# Fitting a nanobody to a Weissella head-tail adaptor protein

The binding site on the Weissella head-tail adaptor protein posed a mixed chemical problem. Its helices, strands and loops placed oily side chains, which favor burial, near charged and polar groups, which need water or a partner. All structures and binding effects described here were computed predictions, not measurements.

Target: MRYNQRAKIVTRTYDVVDPDNDYEESISDWLPARITGVSIAMSMQIFGKANSTASAVHFKGNIYGIEGVIVDGIKRKPQAIFRARKNTIVIVSEA

Starting nanobody: QVQLQESGGGLVQAGESLRLSCAASGGSGFLVRMGWFRQAPGKEREFVASINLLEDTTYAMDFVKGRFTISRDNSKNTLYLQMNSLKPEDTAVYYCAAGNEVDPTTDPSDYDYWGQGTQVTVSS

Here is the predicted structure of the unmutated complex.
Amino acid sequence: MRYNQRAKIVTRTYDVVDPDNDYEESISDWLPARITGVSIAMSMQIFGKANSTASAVHFKGNIYGIEGVIVDGIKRKPQAIFRARKNTIVIVSEA
Amino acid sequence: QVQLQESGGGLVQAGESLRLSCAASGGSGFLVRMGWFRQAPGKEREFVASINLLEDTTYAMDFVKGRFTISRDNSKNTLYLQMNSLKPEDTAVYYCAAGNEVDPTTDPSDYDYWGQGTQVTVSS
Repeated sequence: MRYNQRAKIVTRTYDVVDPDNDYEESISDWLPARITGVSIAMSMQIFGKANSTASAVHFKGNIYGIEGVIVDGIKRKPQAIFRARKNTIVIVSEA
Repeated sequence: QVQLQESGGGLVQAGESLRLSCAASGGSGFLVRMGWFRQAPGKEREFVASINLLEDTTYAMDFVKGRFTISRDNSKNTLYLQMNSLKPEDTAVYYCAAGNEVDPTTDPSDYDYWGQGTQVTVSS
């Protein structure tokens, strides 16, 4: 498979010094990514329905703490995250 | 834990067909890849075919292409292997396996869950 696209990862960190702000976002540098569709069967399992706007964003390696993925300048919320031995896959949909 | 249970093995004559089934149960996570391996006496476990459940794509070894078809039931977590035109060299214990690798893989170490196996015996 080719990882010729790019995406960023958003993680959440909590700022224990500021009690009025219980988190802040941390945005990664550009990461190599592969973006694919999602099968109807998998979409039914994740969303309870077929979802033609669903995409799988594949990243190399194991990536933890993912709260968002930025693709084409748009931050999307993870709907599911799969961690394989060599890849991390984040399922997203359009807002 | 995901549990895999094979069925459908047996004794058949060369040229006949069998359909193996693998039921997946007990897990709370999603499986990304399911597949079939086989092991003949005195040999290492050998990859046969797999399906990527995320993309609904299949991958099979050349020695089974045109004879074996891997499929799944969309309403159940059940994997099938339709084996046609069976040959004596297809005699083996067939194992169902599952894991989270998206890329096609023939390496048993890339599969996290295994069934107990079902015996397929093809007489000449």

Numbering runs sequentially along each chain, without an antibody scheme. Mutations were always in the binder, and the partners they touched belonged to the target.

## 1. Positions 30 and 32

Phe30 to Met and Val32 to Met altered CDR1, the first binding loop, of a starting design with no reliable placement on the target. The mutant looked like an improvement in predicted binding and was kept. Both methionines met target Phe82, and Met30 also reached Met42 and Gln45. Their flexible, nonpolar chains probably suited this patch.

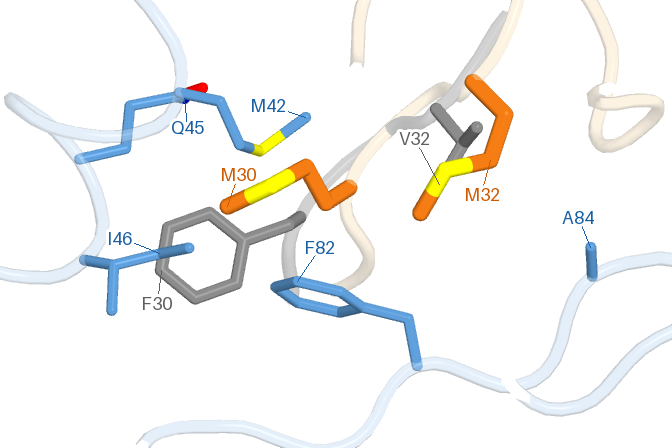
Phe30 to Met and Val32 to Met near Met42, Gln45 and Phe82, with old side chains gray, new ones orange and target residues blue. Here and below, any dashes link polar atoms that lie close in one sampled model; the description keeps to bonds found in a majority of the models.

## 2. Positions 102 and 104

In CDR3, Val102 to Tyr and Pro104 to Arg replaced residues touching target Ile89 and Met1, respectively. The modelled interaction was stronger, making this the best design so far. The binder shifted, and Tyr102 lay against Met1, His58 and Ile89 while hydrogen bonding to Arg34. Arg104 found no lasting partner. Tyrosine's ring and hydroxyl plausibly suited these mixed surroundings, though either mutation could have contributed.

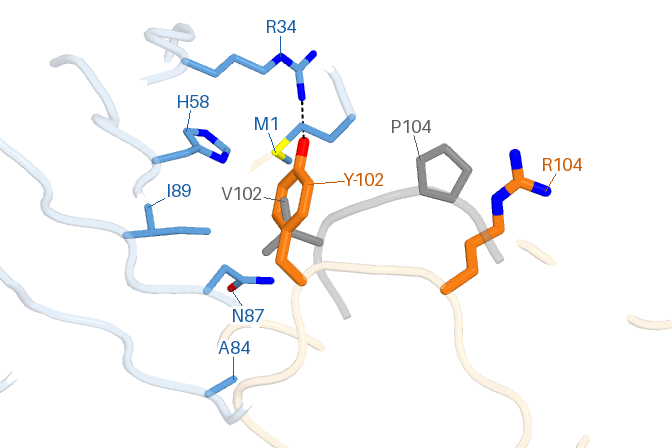
Val102 to Tyr and Pro104 to Arg, with target Met1, Arg34, His58 and Ile89.

## 3. Positions 100 and 110

Asn100 to Ile changed a CDR3 residue that grazed target Phe82, Arg83 and Ala84, while Asp110 to Trp removed a salt bridge partner of Arg85. Together they produced a large loss in predicted binding. No dependable pose remained, perhaps partly because tryptophan could not supply the negative charge.

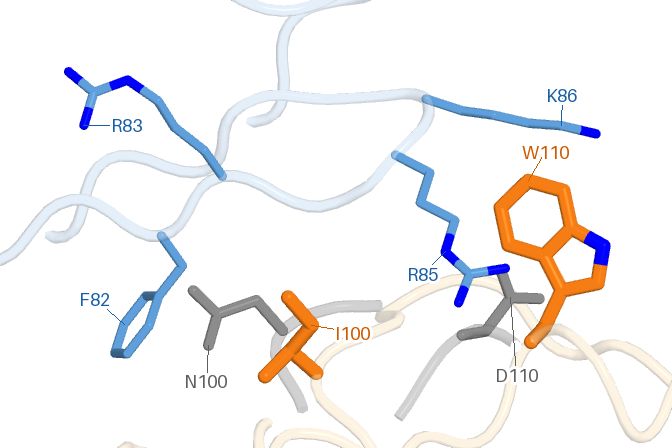
Asn100 to Ile and Asp110 to Trp, with target Phe82, Arg83, Arg85 and Lys86.

## 4. Positions 31 and 101

Leu31 to Val and Glu101 to Ser replaced residues in light contact with target Met42 and Phe82, and Ala84 and Asn87, respectively. The model suggested a step backward. Val31's backbone hydrogen bonded to Gln45, but Ser101 had no persistent contact. Shortening either side chain may have cost useful reach.

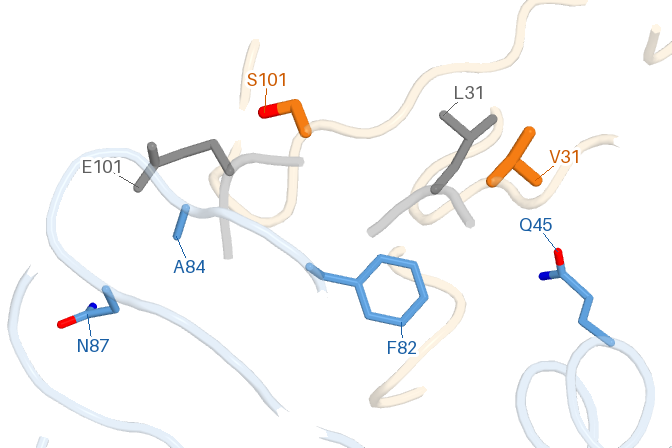
Leu31 to Val and Glu101 to Ser, with target Gln45, Phe82, Ala84 and Asn87.

## 5. Positions 55 and 110

Glu55 to Trp, at a CDR2 position skimming target Arg34 and Ser39, accompanied Asp110 to Trp, again at the Arg85 salt bridge. The predicted interaction was far weaker than that of the best design so far. The binder had no clear placement, and losing acids near target arginines was a plausible cause.

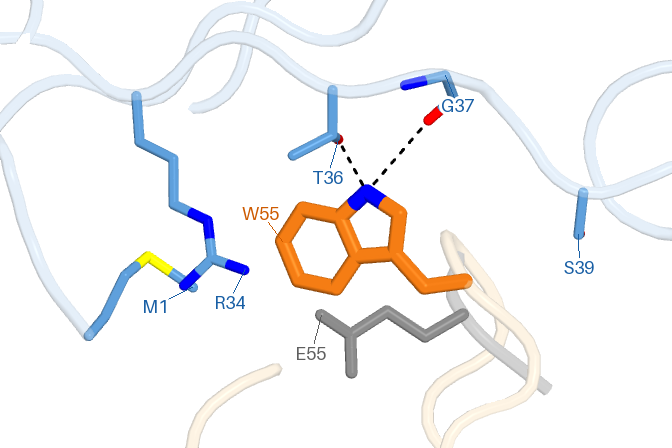
Glu55 to Trp, with target Arg34, Thr36 and Ser39.

## 6. Positions 30 and 53

Met30 to Ser shortened a side chain resting on target Ala80 and Phe82, and Leu53 to Thr changed a CDR2 residue whose backbone bonded to Ser39. The pair caused a steep loss in computed binding. Thr53 kept that hydrogen bond, but Ser30 only brushed Phe82, suggesting that lost nonpolar packing mattered.

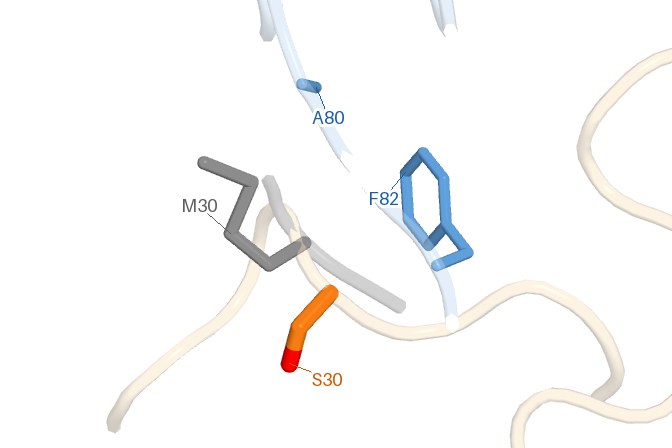
Met30 to Ser, with target Ala80 and Phe82.

## 7. Positions 32 and 56

Met32 to Val reverted a residue lying against target Met42, Phe82 and Ile89, while Asp56 to Asn neutralized a CDR2 residue just touching Ser39. In the prediction, this was a long step backward. Like the starting design, which also had Val32, it lacked a convincing pose. Valine's branch beside the backbone may have fitted poorly.

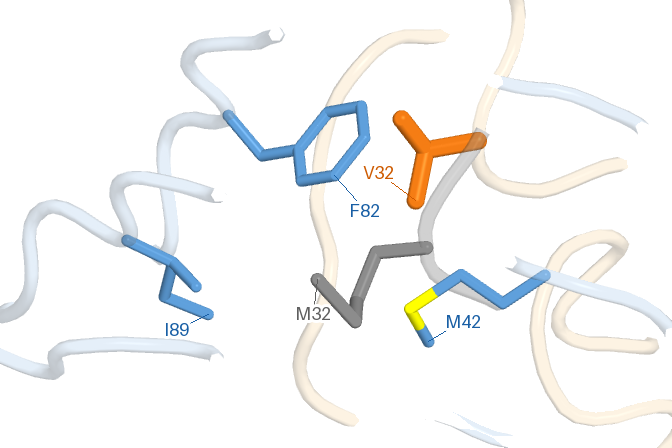
Met32 to Val, with target Met42, Phe82 and Ile89.

## 8. Positions 101 and 102

Glu101 to Asp shortened an acid grazing target Ala84 and Asn87. Tyr102 to His replaced the ring contacting Met1, Arg34, His58 and Ile89. The modelled interaction was much weaker, with no trustworthy pose. The smaller, more polar histidine perhaps could not reproduce tyrosine's packing.

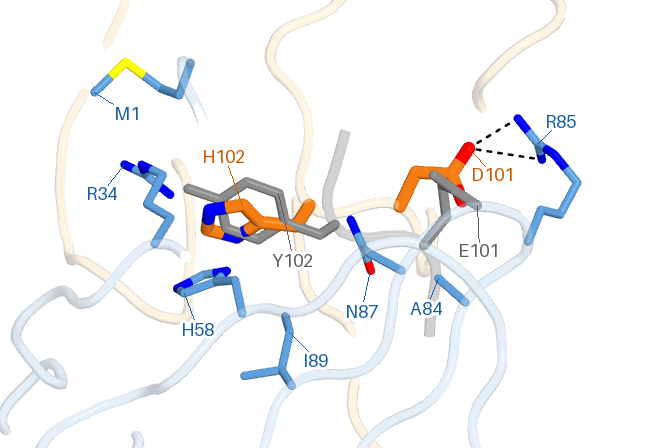
Glu101 to Asp and Tyr102 to His, with target Arg34, His58, Asn87 and Ile89.

## 9. Positions 54 and 103

Leu54 to Tyr changed a CDR2 residue nestled against target Val38, Met42, Ala56 and Ile89, its backbone hydrogen bonded to Ser39. Asp103 to Glu lengthened an acid brushing Asn87. These mutations sharply reduced predicted binding. No reliable pose emerged, possibly because tyrosine crowded leucine's niche.

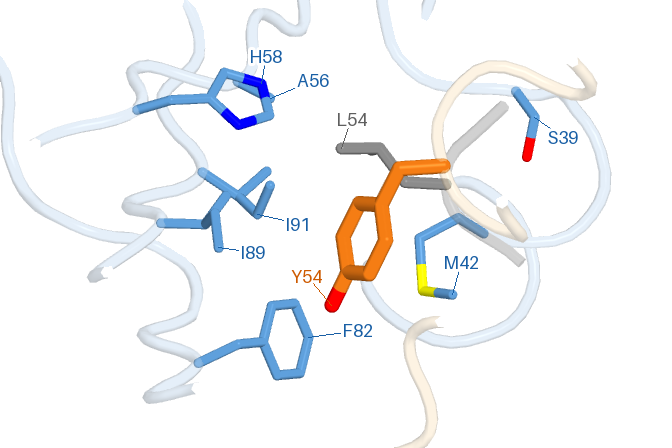
Leu54 to Tyr, with target Ser39, Met42, Ala56 and Ile89.

## 10. Positions 30 and 54

Met30 to Tyr and Leu54 to Trp put rings at positions facing target Phe82 and the Met42–Ile89 niche, respectively. The mutant looked much worse in the model. Both rings touched Phe82, but the binder moved, losing the hydrogen bonds from Leu53 to target Ser39 and Tyr102 to target Arg34. The added bulk probably displaced it.

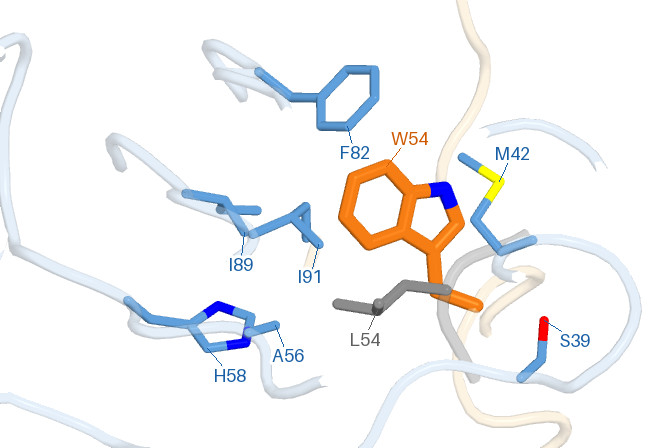
Leu54 to Trp, with target Ser39, Met42, Phe82 and Ile91.

## 11. Position 54

Leu54 to Pro alone altered the residue whose backbone paired with target Ser39. The computed interaction was far weaker, and no credible pose remained. Proline lacks a backbone NH, constrains the loop and reaches less far, so both hydrogen bonding and packing may have suffered.

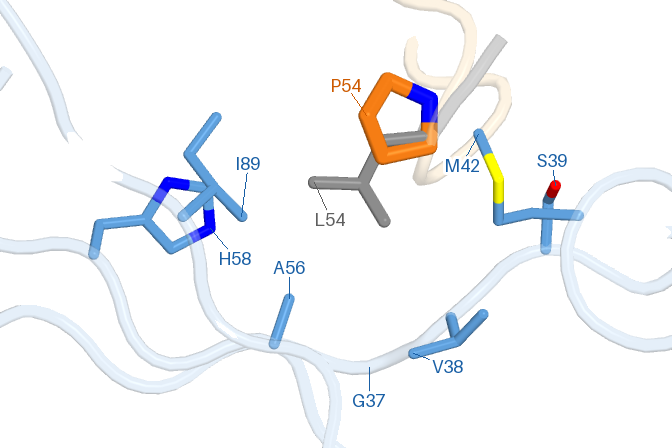
Leu54 to Pro, with target Val38, Ser39, Met42 and Ile89.

## 12. Position 99

Gly99 to Ser added a side chain at a CDR3 position with no regular target contact. It produced a large predicted loss and left the pose uncertain. Contacts did not explain this, but the loop may have needed glycine's small size or backbone freedom.

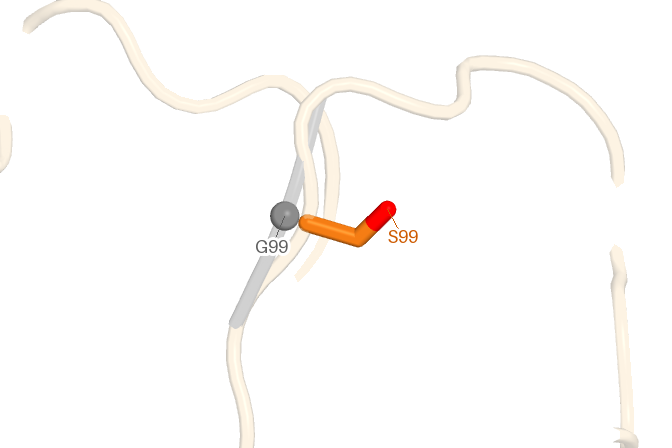
Gly99 to Ser laid onto the earlier design's pose, with no target residue close enough to draw.

## 13. Positions 31 and 54

Leu31 to Ile changed a residue skimming target Met42 and Phe82, and Leu54 to Arg changed the occupant of the nonpolar niche. The model indicated a major step backward, without a settled pose. Burying arginine's charge would probably have been costly, although Ile31 could have shared the blame.

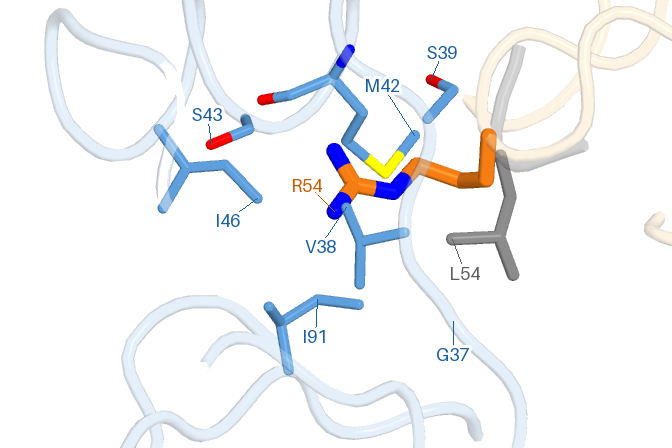
Leu54 to Arg laid onto the earlier design's pose, with target Val38, Ser39, Met42 and Ile46.

## 14. Position 104

Arg104 to Pro restored the original residue where arginine had no consistent partner. The predicted interaction was much weaker than that of the best design so far. Pro104 had no partner either, so direct contacts gave no explanation. Proline may have restricted CDR3 unfavorably, and the earlier gain could not be credited to Tyr102 alone.

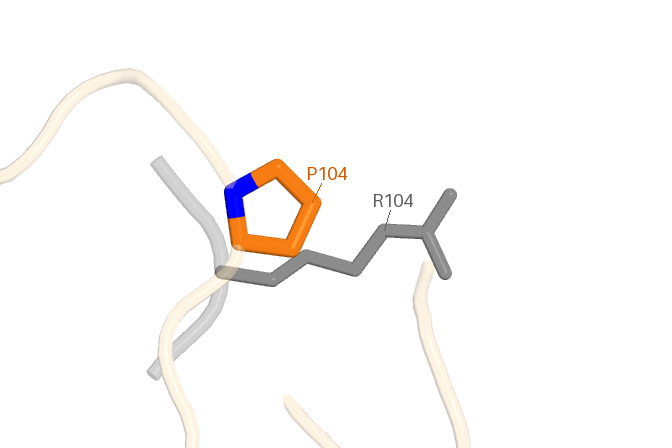
Arg104 to Pro, with no target residue close enough to draw.

## 15. Position 100

Asn100 to Arg lengthened the residue grazing target Phe82, Arg83 and Ala84. It brought a loss in modelled binding. Arg100 still brushed Arg83 and Ala84 but no longer Phe82. Its positive charge probably sat poorly beside this basic stretch of the target.

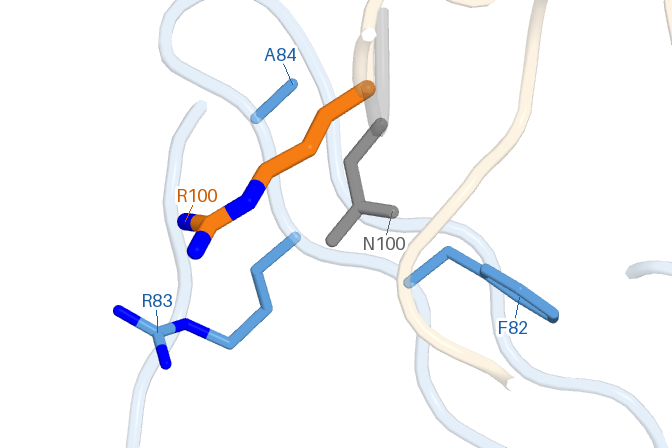
Asn100 to Arg, with target Phe82, Arg83 and Ala84.

## 16. Position 31

Leu31 to Tyr introduced a ring where leucine lightly touched target Met42 and Phe82. The prediction pointed to an improvement, and this became the best design so far. Tyr31 grazed the same residues and Gln45. Such light contacts explained little, though the ring may have supported CDR1's shape.

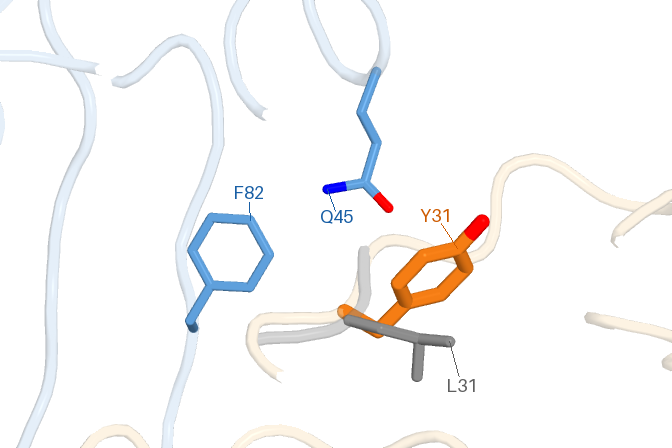
Leu31 to Tyr, with target Gln45 and Phe82.

## 17. Positions 31 and 32

Tyr31 to Phe removed the hydroxyl from that lightly contacting ring, while Met32 to Ala trimmed a side chain touching target Met42, Phe82 and Ile89. The computed interaction was far stronger, and both mutations were kept. Phe31 remained peripheral, and Ala32 still met Phe82. Binder Leu54 left Val38 and Ala56 for Phe82, and framework Arg72 gained a hydrogen bond to target Gln45. Alanine may have made room for this arrangement, but its effect was not isolated.

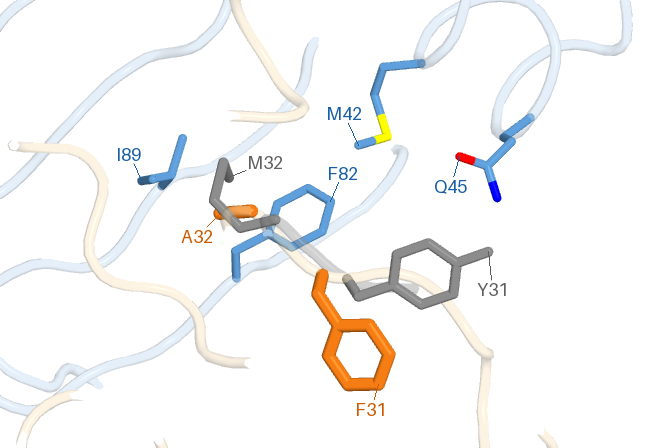
Tyr31 to Phe and Met32 to Ala, with target Met42, Gln45, Phe82 and Ile89.

## 18. Positions 31 and 102

Phe31 to Leu removed the ring skimming target Met42 and Phe82, and Tyr102 to Ile removed the one resting on His58 and Ile89. The result was a large loss in predicted binding. Ile102 met Phe82 and Ile89, and Leu31's backbone bonded to Gln45. However, the binder shifted, Leu54 lost target Phe82 and Ile89, and Arg72 lost its bond. One or both rings probably helped hold the earlier arrangement.

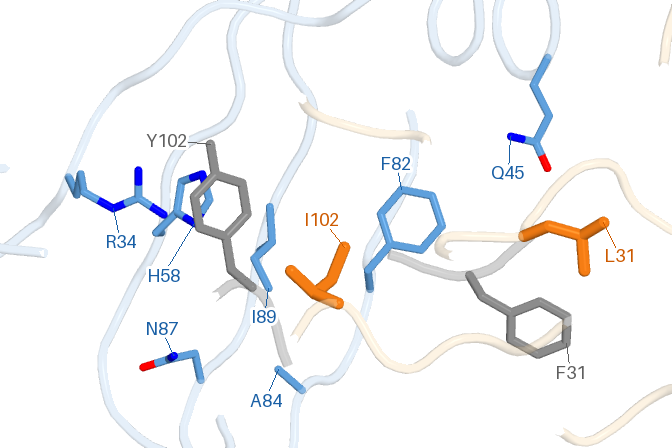
Phe31 to Leu and Tyr102 to Ile, with target Gln45, His58, Phe82 and Ile89.

## What the target favored

Variant 17 was the best overall, with a confidently modelled interface and far better predicted binding than the start. It carried Met30, Phe31, Ala32, Tyr102 and Arg104.

Final nanobody: QVQLQESGGGLVQAGESLRLSCAASGGSGMFARMGWFRQAPGKEREFVASINLLEDTTYAMDFVKGRFTISRDNSKNTLYLQMNSLKPEDTAVYYCAAGNEYDRTTDPSDYDYWGQGTQVTVSS

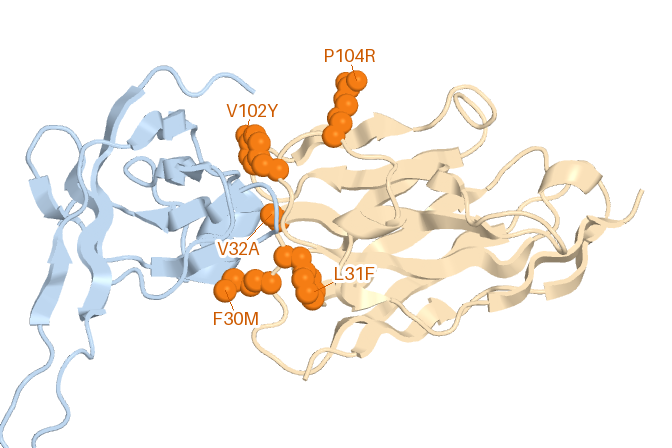
The final complex, with the target pale blue, the binder pale orange and side chains that differ from the start as orange spheres.

The predictions favored nonpolar cover for target Met42, Ile46, Phe82 and Ile89, supplied by a flexible methionine at binder position 30, a small alanine at 32 and leucine at 54. They also favored an aromatic ring at 31 and tyrosine at 102, against target His58 and Ile89.

Polar contacts surrounded this patch. The binder's backbone at 53 and 54 hydrogen bonded to target Ser39, and framework Arg72 and Asn77 to Gln45. Binder Asn100 and Glu101 bonded to the target backbone at Arg83, Arg85 and Lys86. Acids suited the basic rim, with binder Asp103 pairing with Arg34, and Asp110 with Arg85 and Lys86.

Single mutations argued against proline at 54 or 104, serine in place of Gly99, and arginine at 100. Paired mutations argued more tentatively against bulk or charge at 54, valine at 32, replacing Met30 or Tyr102, and removing the acid at 110.